The target is peptidyl-tRNA hydrolase: MDYKQVILVREDLKLTRGKMSAQASHASVGAVLKSHKDDIKKWQDCGMKKVVLKVKDLAELYSYKQKAEDAGLVCMLIIDAGHTHLEPNTVTCLGIGPDKVEKIDKVTGGLPLVN

The starting binder is a nanobody, numbered sequentially along its chain: EVQLVESGGGVVQPGGSLRLSCAASGFTFSKHLMYWYRQAAGIERELIASISTNGEAAYVDSVKGRFTISRDNSENTMYLQMNSLRAEDTGLYYCASEPVGGGVIVSGRDQYWGQGTLVTVSS

Backbone model:
Amino acid sequence: MDYKQVILVREDLKLTRGKMSAQASHASVGAVLKSHKDDIKKWQDCGMKKVVLKVKDLAELYSYKQKAEDAGLVCMLIIDAGHTHLEPNTVTCLGIGPDKVEKIDKVTGGLPLVN
Amino acid sequence: EVQLVESGGGVVQPGGSLRLSCAASGFTFSKHLMYWYRQAAGIERELIASISTNGEAAYVDSVKGRFTISRDNSENTMYLQMNSLRAEDTGLYYCASEPVGGGVIVSGRDQYWGQGTLVTVSS
């Protein structure tokens, strides 16, 4: 059974590569720290697979957060406390899983990859 | 004890306006994400509006342009200004809150809920 983690990033923020990498890392670690040990182990056995997908804006991010929670998936919303080019406490991304690929794909399978 | 108490619901004609309030206690209000959900009879709750700790708001398409979410951290209160109300807006309106952990990580499943306030849009 394949396991993966999905990270949703806001396209409208136009994050730099470095910032996106840092925010996605927060999302990945945060979601793992809230996950059940069995799911983490199965995900590690699958090579810790991650997919980074984009959402258009904050409204879409919250919509997917709700969908993922309704599906029983672990979610972690990331707020950037840093004061770079973003307003303080900007919501930037959402970590989902790790969980079974089929379960995650029912929620996020229609979203585009980050370019 | 965490409490979220909605008020301001009532009966209103189509095209009318209502302002809902959510009074919060038992937690540090300024450190919570706040949400409005609604539930029509026989269907599951739907998220309709959200407001982050820095005041950034988001809305589902069905209410965008008609509803405005806001928060007053000094009064521990969130609001939903509802304009141009339609029959399909009828339902129970719930406020919800979600704690922000210190720093950049927000717990995704630890929501607190109010009891709801009824909004009826009918002629």

All structures and binding changes here are computed by a model, and none is measured.

Step 1 substitutes G to R at position 108, in the binder's CDR3, and the prediction suggests poorer binding to the target. The glycine only grazes target K65, E69, C75 and M76. Arginine might seem a partner for E69, but the variant has no reliable placement on the target. The long side chain may not fit, or the loop may need glycine's flexibility. The starting design remains the baseline, the best design so far.

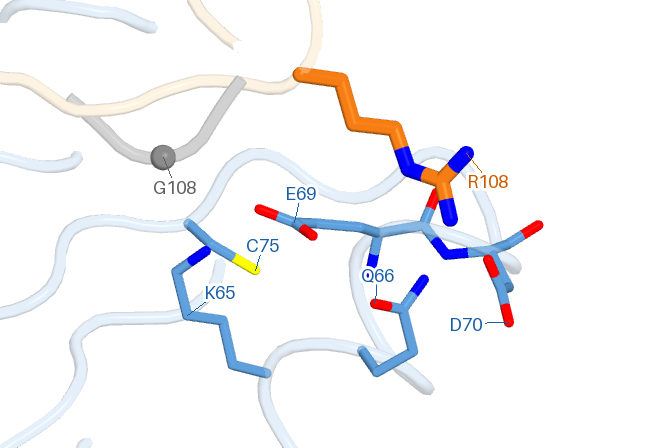
G to R at position 108, laid onto the earlier pose near target K65, E69 and C75, with the old side chain gray, the new one orange and target residues blue. Throughout, dashed lines are the polar contacts of just the one model drawn; some don't hold up in repeat predictions, and the text doesn't count them.

In step 2, if S to P is introduced at position 107 of CDR3, the predicted verdict is a large impairment. The serine makes only glancing contact with target K34 and M76, yet with proline the complex cannot be modelled with confidence. Proline restricts the backbone and removes an amide hydrogen, which could disturb the backbone hydrogen bond between neighbouring binder V106 and target L77. The baseline stands.

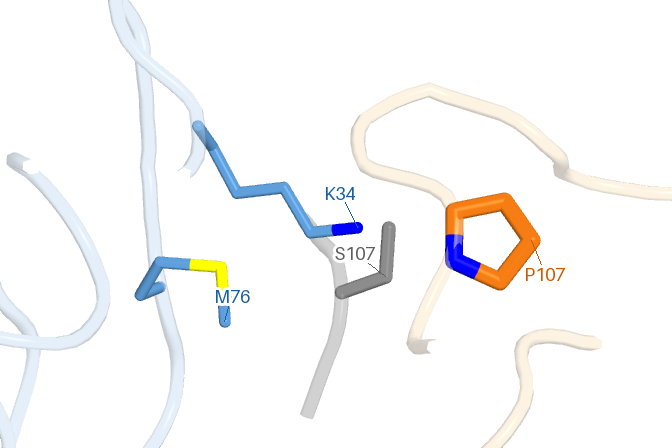
S to P at position 107, laid onto the earlier pose beside target K34 and M76.

Step 3 places E to R at position 56, in CDR2, and with it the binder's hold is expected to loosen sharply. The glutamate forms a salt bridge with target R10 and rests against target L58. Reversing the charge would set two arginines face to face, a plausible reason why the variant finds no settled binding mode. E56 is kept.

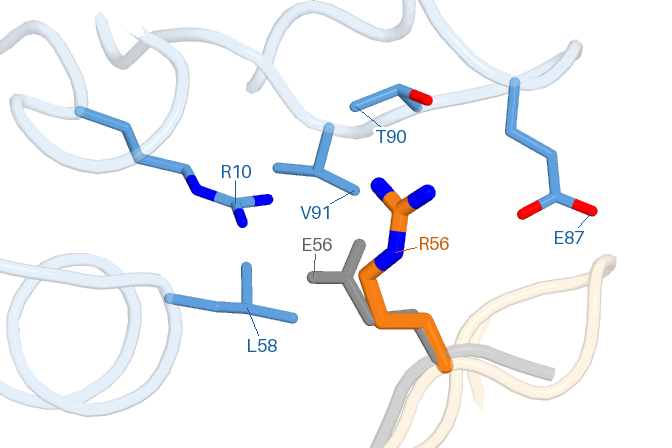
E to R at position 56, laid onto the earlier pose near target R10, L58 and E87.

The step 4 variant, S to M at position 107, is predicted to bind less well than the baseline. Methionine offers a flexible hydrophobic partner for target M76, which the serine only brushes, but no dependable structure of the complex emerges. The serine's sparse contacts do not explain the loss, and the substitution is dropped.

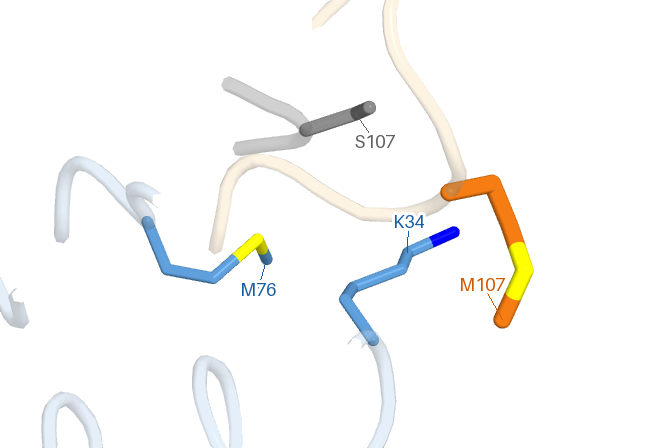
S to M at position 107, laid onto the earlier pose beside target K34 and M76.

In step 5, N to K at position 54 of CDR2 yields a much looser predicted binder. The asparagine hydrogen bonds to the backbone of target P88 and N89 and lies against N89. Lysine is longer and charged, and probably cannot reproduce the close fit of a short amide to this target loop. The variant's placement is uncertain, and N54 stays.

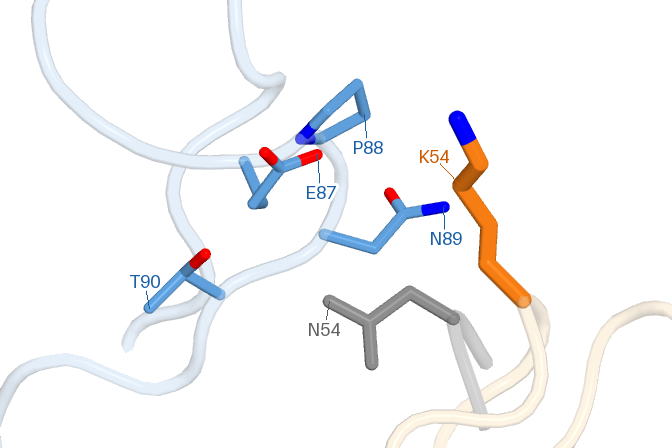
N to K at position 54, with target E87, P88, N89 and T90.

Step 6 combines A to K at position 58 with V to W at position 104, and the calculation suggests far poorer binding. Binder A58, in CDR2, nestles against target L58, A59 and Y62. Binder V104, in CDR3, contacts target H26, I79, D80 and A81 and shares a backbone hydrogen bond with I79. Both substitutions add bulk at closely packed sites, and no convincing complex results. Either or both could be responsible, and neither is retained.

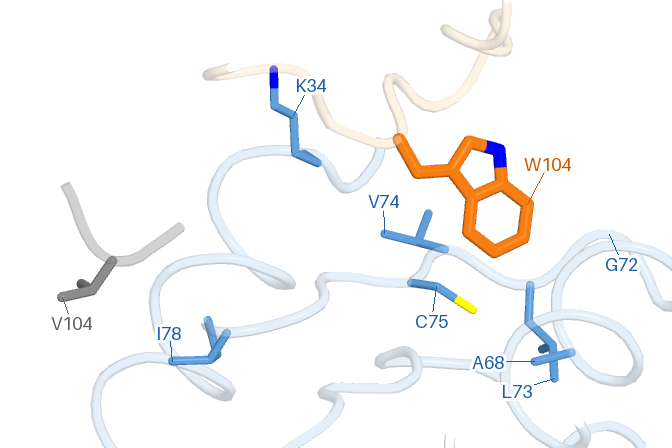
V to W at position 104, laid onto the earlier pose, with target residues including K34, V74, C75 and I78.

In step 7, if A to I at position 57 and S to W at position 107 are introduced together, the predicted verdict is essentially no change. Binder A57, in CDR2, skims target L58, whereas the isoleucine has no consistent target contact. The tryptophan only brushes target M76. Elsewhere, binder Y37 stops packing against target Q66, and binder E56 comes near the like charge of target D12. The larger side chains appear to add little interface, and the baseline is unchanged.

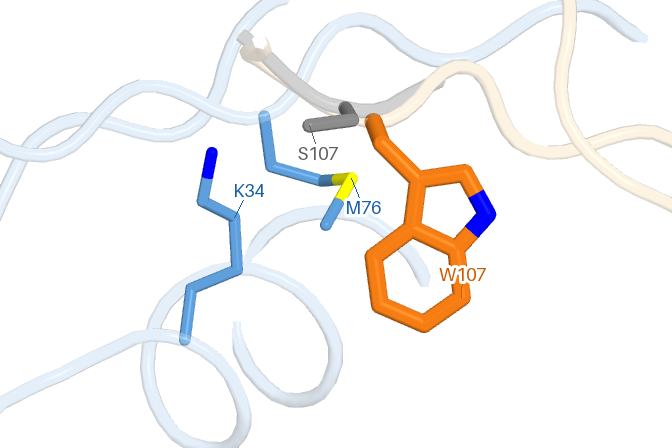
S to W at position 107, with target K34 and M76.

Step 8 puts S to Y at position 107, and with it the modelled hold on the target loosens greatly. The serine's light contacts with target K34 and M76 give way to an arrangement too uncertain to interpret. Size alone is a poor explanation, since the larger tryptophan is tolerated in step 7, albeit alongside another substitution. The cause is unclear, and serine remains.

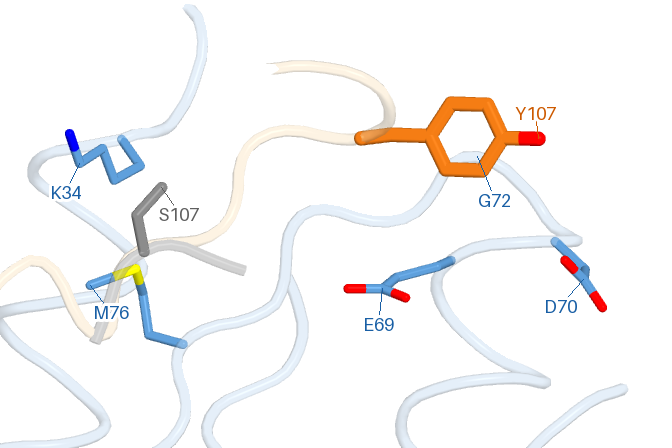
S to Y at position 107, laid onto the earlier pose, with target residues including K34, E69 and M76.

The step 9 variant, S to P at position 52 with A to T at position 57, falls short of the baseline in predicted binding. Both CDR2 residues touch the target only lightly, the serine at Y62 and V91 and the alanine at L58. The variant cannot be placed reliably. Proline could distort the loop that presents binder N54 and E56, but this step does not separate the two substitutions. The pair is set aside.

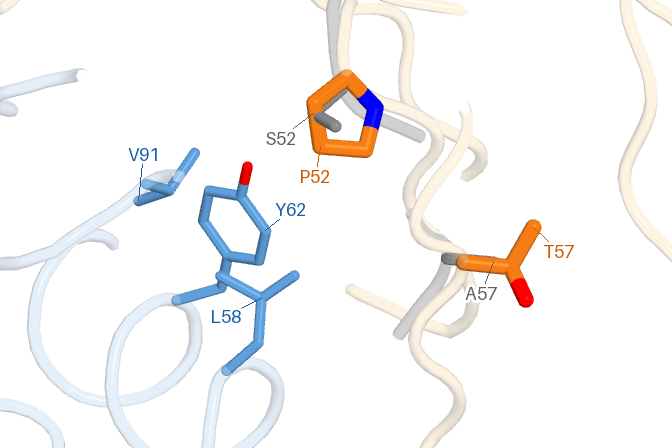
S to P at position 52 and A to T at position 57, with target L58, Y62 and V91.

In step 10, S to T at position 52 together with Q to R at position 111 yields a tighter predicted binder. The CDR3 glutamine only skirts target K65 and E69, while the arginine forms a salt bridge with E69, despite lying near the positive K65. The threonine keeps the serine's faint contacts with target Y62 and V91 and adds one with target L58. Binder I105 loses its packing against target I78, and binder E56 draws near target D12. The salt bridge is the most visible gain, but neither substitution is tested alone. Both enter the new baseline.

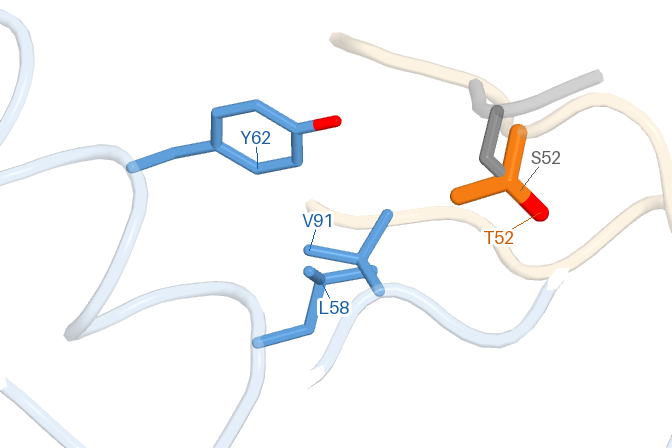
S to T at position 52, with target L58, Y62 and V91.

Step 11 substitutes L to N at position 33, in CDR1, and the prediction points to much poorer binding. The leucine sits just within reach of target Y62, L77 and I79, a largely hydrophobic patch. With asparagine there is no trustworthy complex. A polar amide may be costly to bury here, or the leucine may support the binder's own loops. L33 is kept.

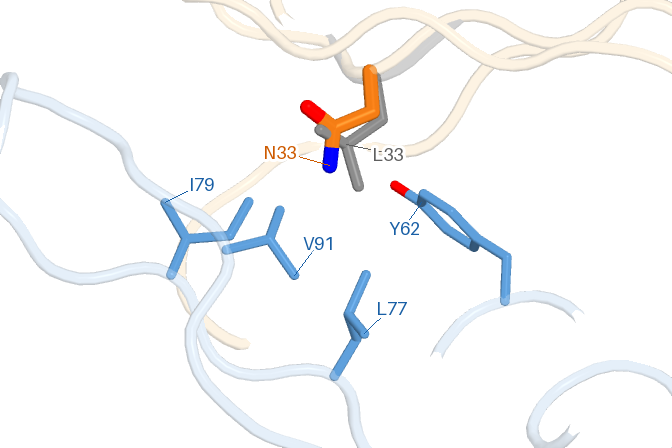
L to N at position 33, laid onto the earlier pose near target Y62, L77, I79 and V91.

In step 12, if V to L is introduced at position 100 of CDR3, binding is predicted to suffer. Both side chains lie against target I79, so the contacts do not account for the difference. The shorter, beta-branched valine may simply suit the shape of the loop better, and it stays in the baseline.

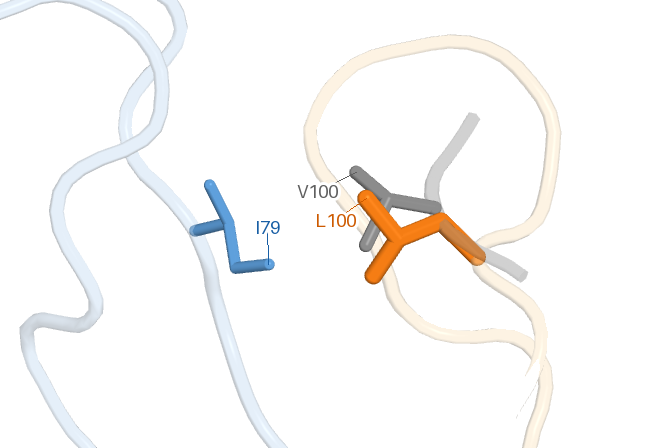
V to L at position 100, with target I79.

Step 13 pairs N to D at position 54 with E to N at position 98, and with both present the binder's grip is expected to weaken severely. In the baseline, binder N54 hydrogen bonds to the backbone of target P88, and binder E98, in CDR3, forms a salt bridge with target K65. Aspartate lacks the amide's hydrogen bond donor, and asparagine lacks the glutamate's charge. The variant has no well-defined placement, and either loss could be the cause. Both substitutions are discarded.

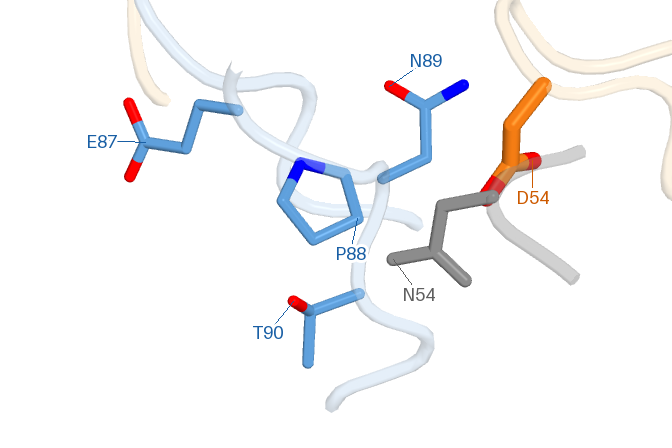
N to D at position 54, with target E87, P88, N89 and T90.

The step 14 variant, E to D at position 56, falls far below the baseline in predicted binding. The glutamate bridges to target R10 and leans on target L58, with target D12 nearby. Aspartate keeps the charge but is one methylene shorter, and the binding mode becomes uncertain. Taken with step 3, this suggests that the site needs reach as well as negative charge. E56 again stays.

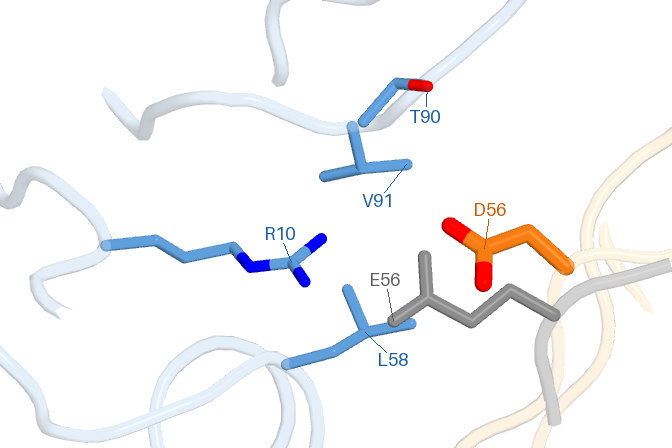
E to D at position 56, with target R10, L58, T90 and V91.

In step 15, I to W at position 105 of CDR3 gives a binder that is modelled as tighter. In the baseline the isoleucine rests against target I79, whereas the tryptophan spreads across target G30, M76 and I78. Its broad ring spans a helix and a strand of the target, and probably benefits from the room left by G30, which has no side chain. W105 joins T52 and R111 in the baseline.

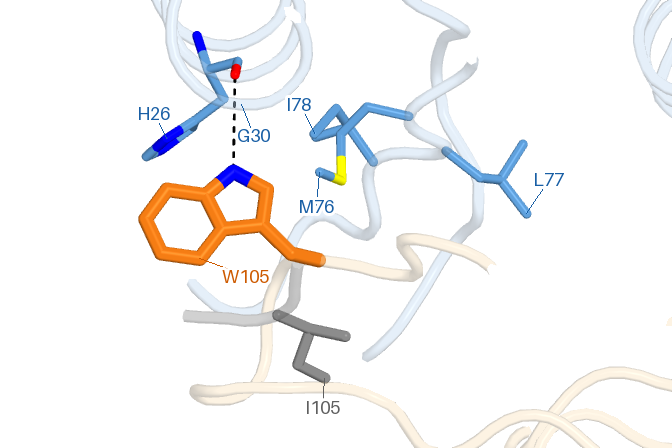
I to W at position 105, with the old binder laid onto the new pose near target H26, G30, M76 and I78.

Step 16 substitutes A to F at position 58, and the calculation indicates much weaker binding. The alanine's methyl group already fits against target L58, A59 and Y62, so a phenyl ring probably crowds that helix. No credible complex is found. This isolates a cost of bulk at position 58 and agrees with step 6, though it leaves the role of position 104 there open. Alanine is retained.

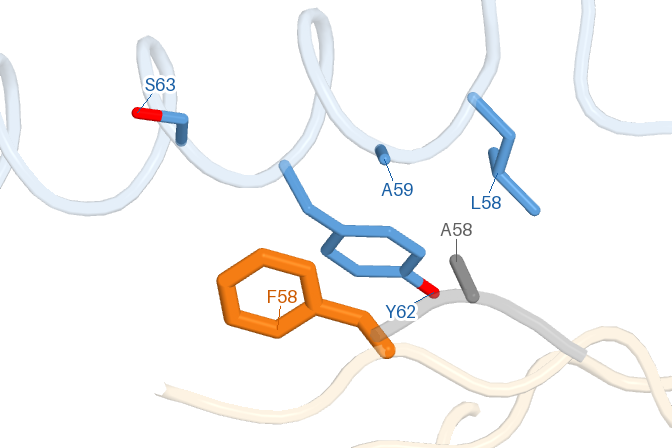
A to F at position 58, with target L58, A59, Y62 and S63.

In step 17, if S to V is introduced at position 107, predicted binding stays about the same. In the current baseline the serine packs against target K34 and M76 and has a backbone hydrogen bond to K34. Valine makes no steady target contact, so those interactions seem to contribute little on balance. The baseline keeps its serine.

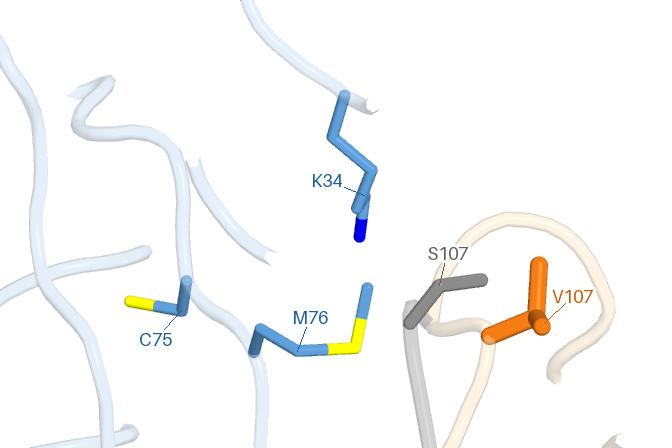
S to V at position 107, with target K34, C75 and M76.

Step 18 makes A to T at position 57 on its own, and with it the binder's hold is predicted to tighten. The alanine has no consistent target contact in this baseline, and the threonine only grazes target L58, so the contacts explain little. A beta-branched residue may steady the backbone between binder E56 and A58. The result also casts suspicion on the proline in step 9, although the baseline has since changed. T57 is carried forward.

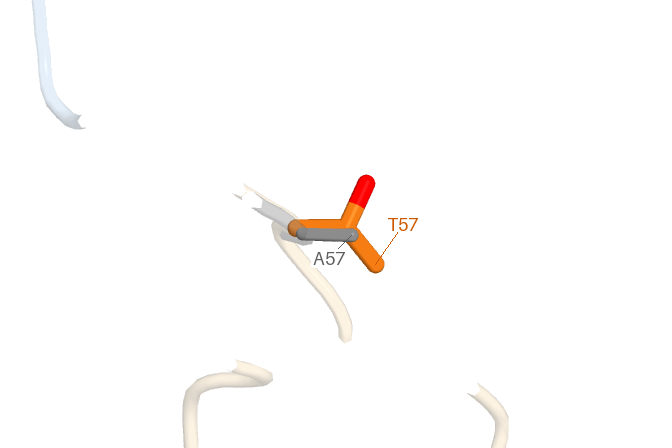
A to T at position 57, with no target residue close enough to be drawn.

The best design overall carries S to T at position 52, A to T at position 57, I to W at position 105 and Q to R at position 111. It is predicted to bind far better than the starting nanobody, and its interface is modelled with confidence.

Its sequence is: EVQLVESGGGVVQPGGSLRLSCAASGFTFSKHLMYWYRQAAGIERELIASITTNGETAYVDSVKGRFTISRDNSENTMYLQMNSLRAEDTGLYYCASEPVGGGVWVSGRDRYWGQGTLVTVSS

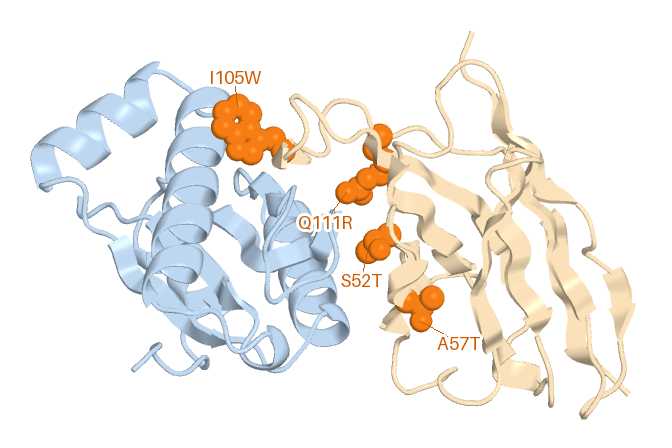
The whole final complex, with the target pale blue, the binder pale orange and the side chains that differ from the start as orange spheres.

The predictions favor a binder whose CDR3 runs along the target's strand, with backbone hydrogen bonds from binder V104 and V106 to target I79 and L77. A large aromatic suits binder position 105, where tryptophan covers target G30, M76 and I78 and hydrogen bonds to the backbone of target H26. Hydrophobic binder residues surround target I79, with valine preferred to leucine at position 100 and leucine to asparagine at position 33. Target Y62 is enclosed by binder Y35, L47, S50 and A58, the last of which is best kept small.

Around this core, the favored polar contacts are binder E56 with target R10, binder N54 with the backbone of target P88 and N89, binder E98 with target K65, and binder R111 with target E69. The evidence for positions 98 and 111, like that for threonine at 52, comes only from paired substitutions, whereas threonine at 57 helps on its own. The predictions disfavor shortening or reversing the charged side chain at binder position 56, lysine at 54, bulk at 58, arginine at 108 and probably proline at 52. No variant at position 107 improves on serine, and proline, tyrosine and methionine there all weaken predicted binding.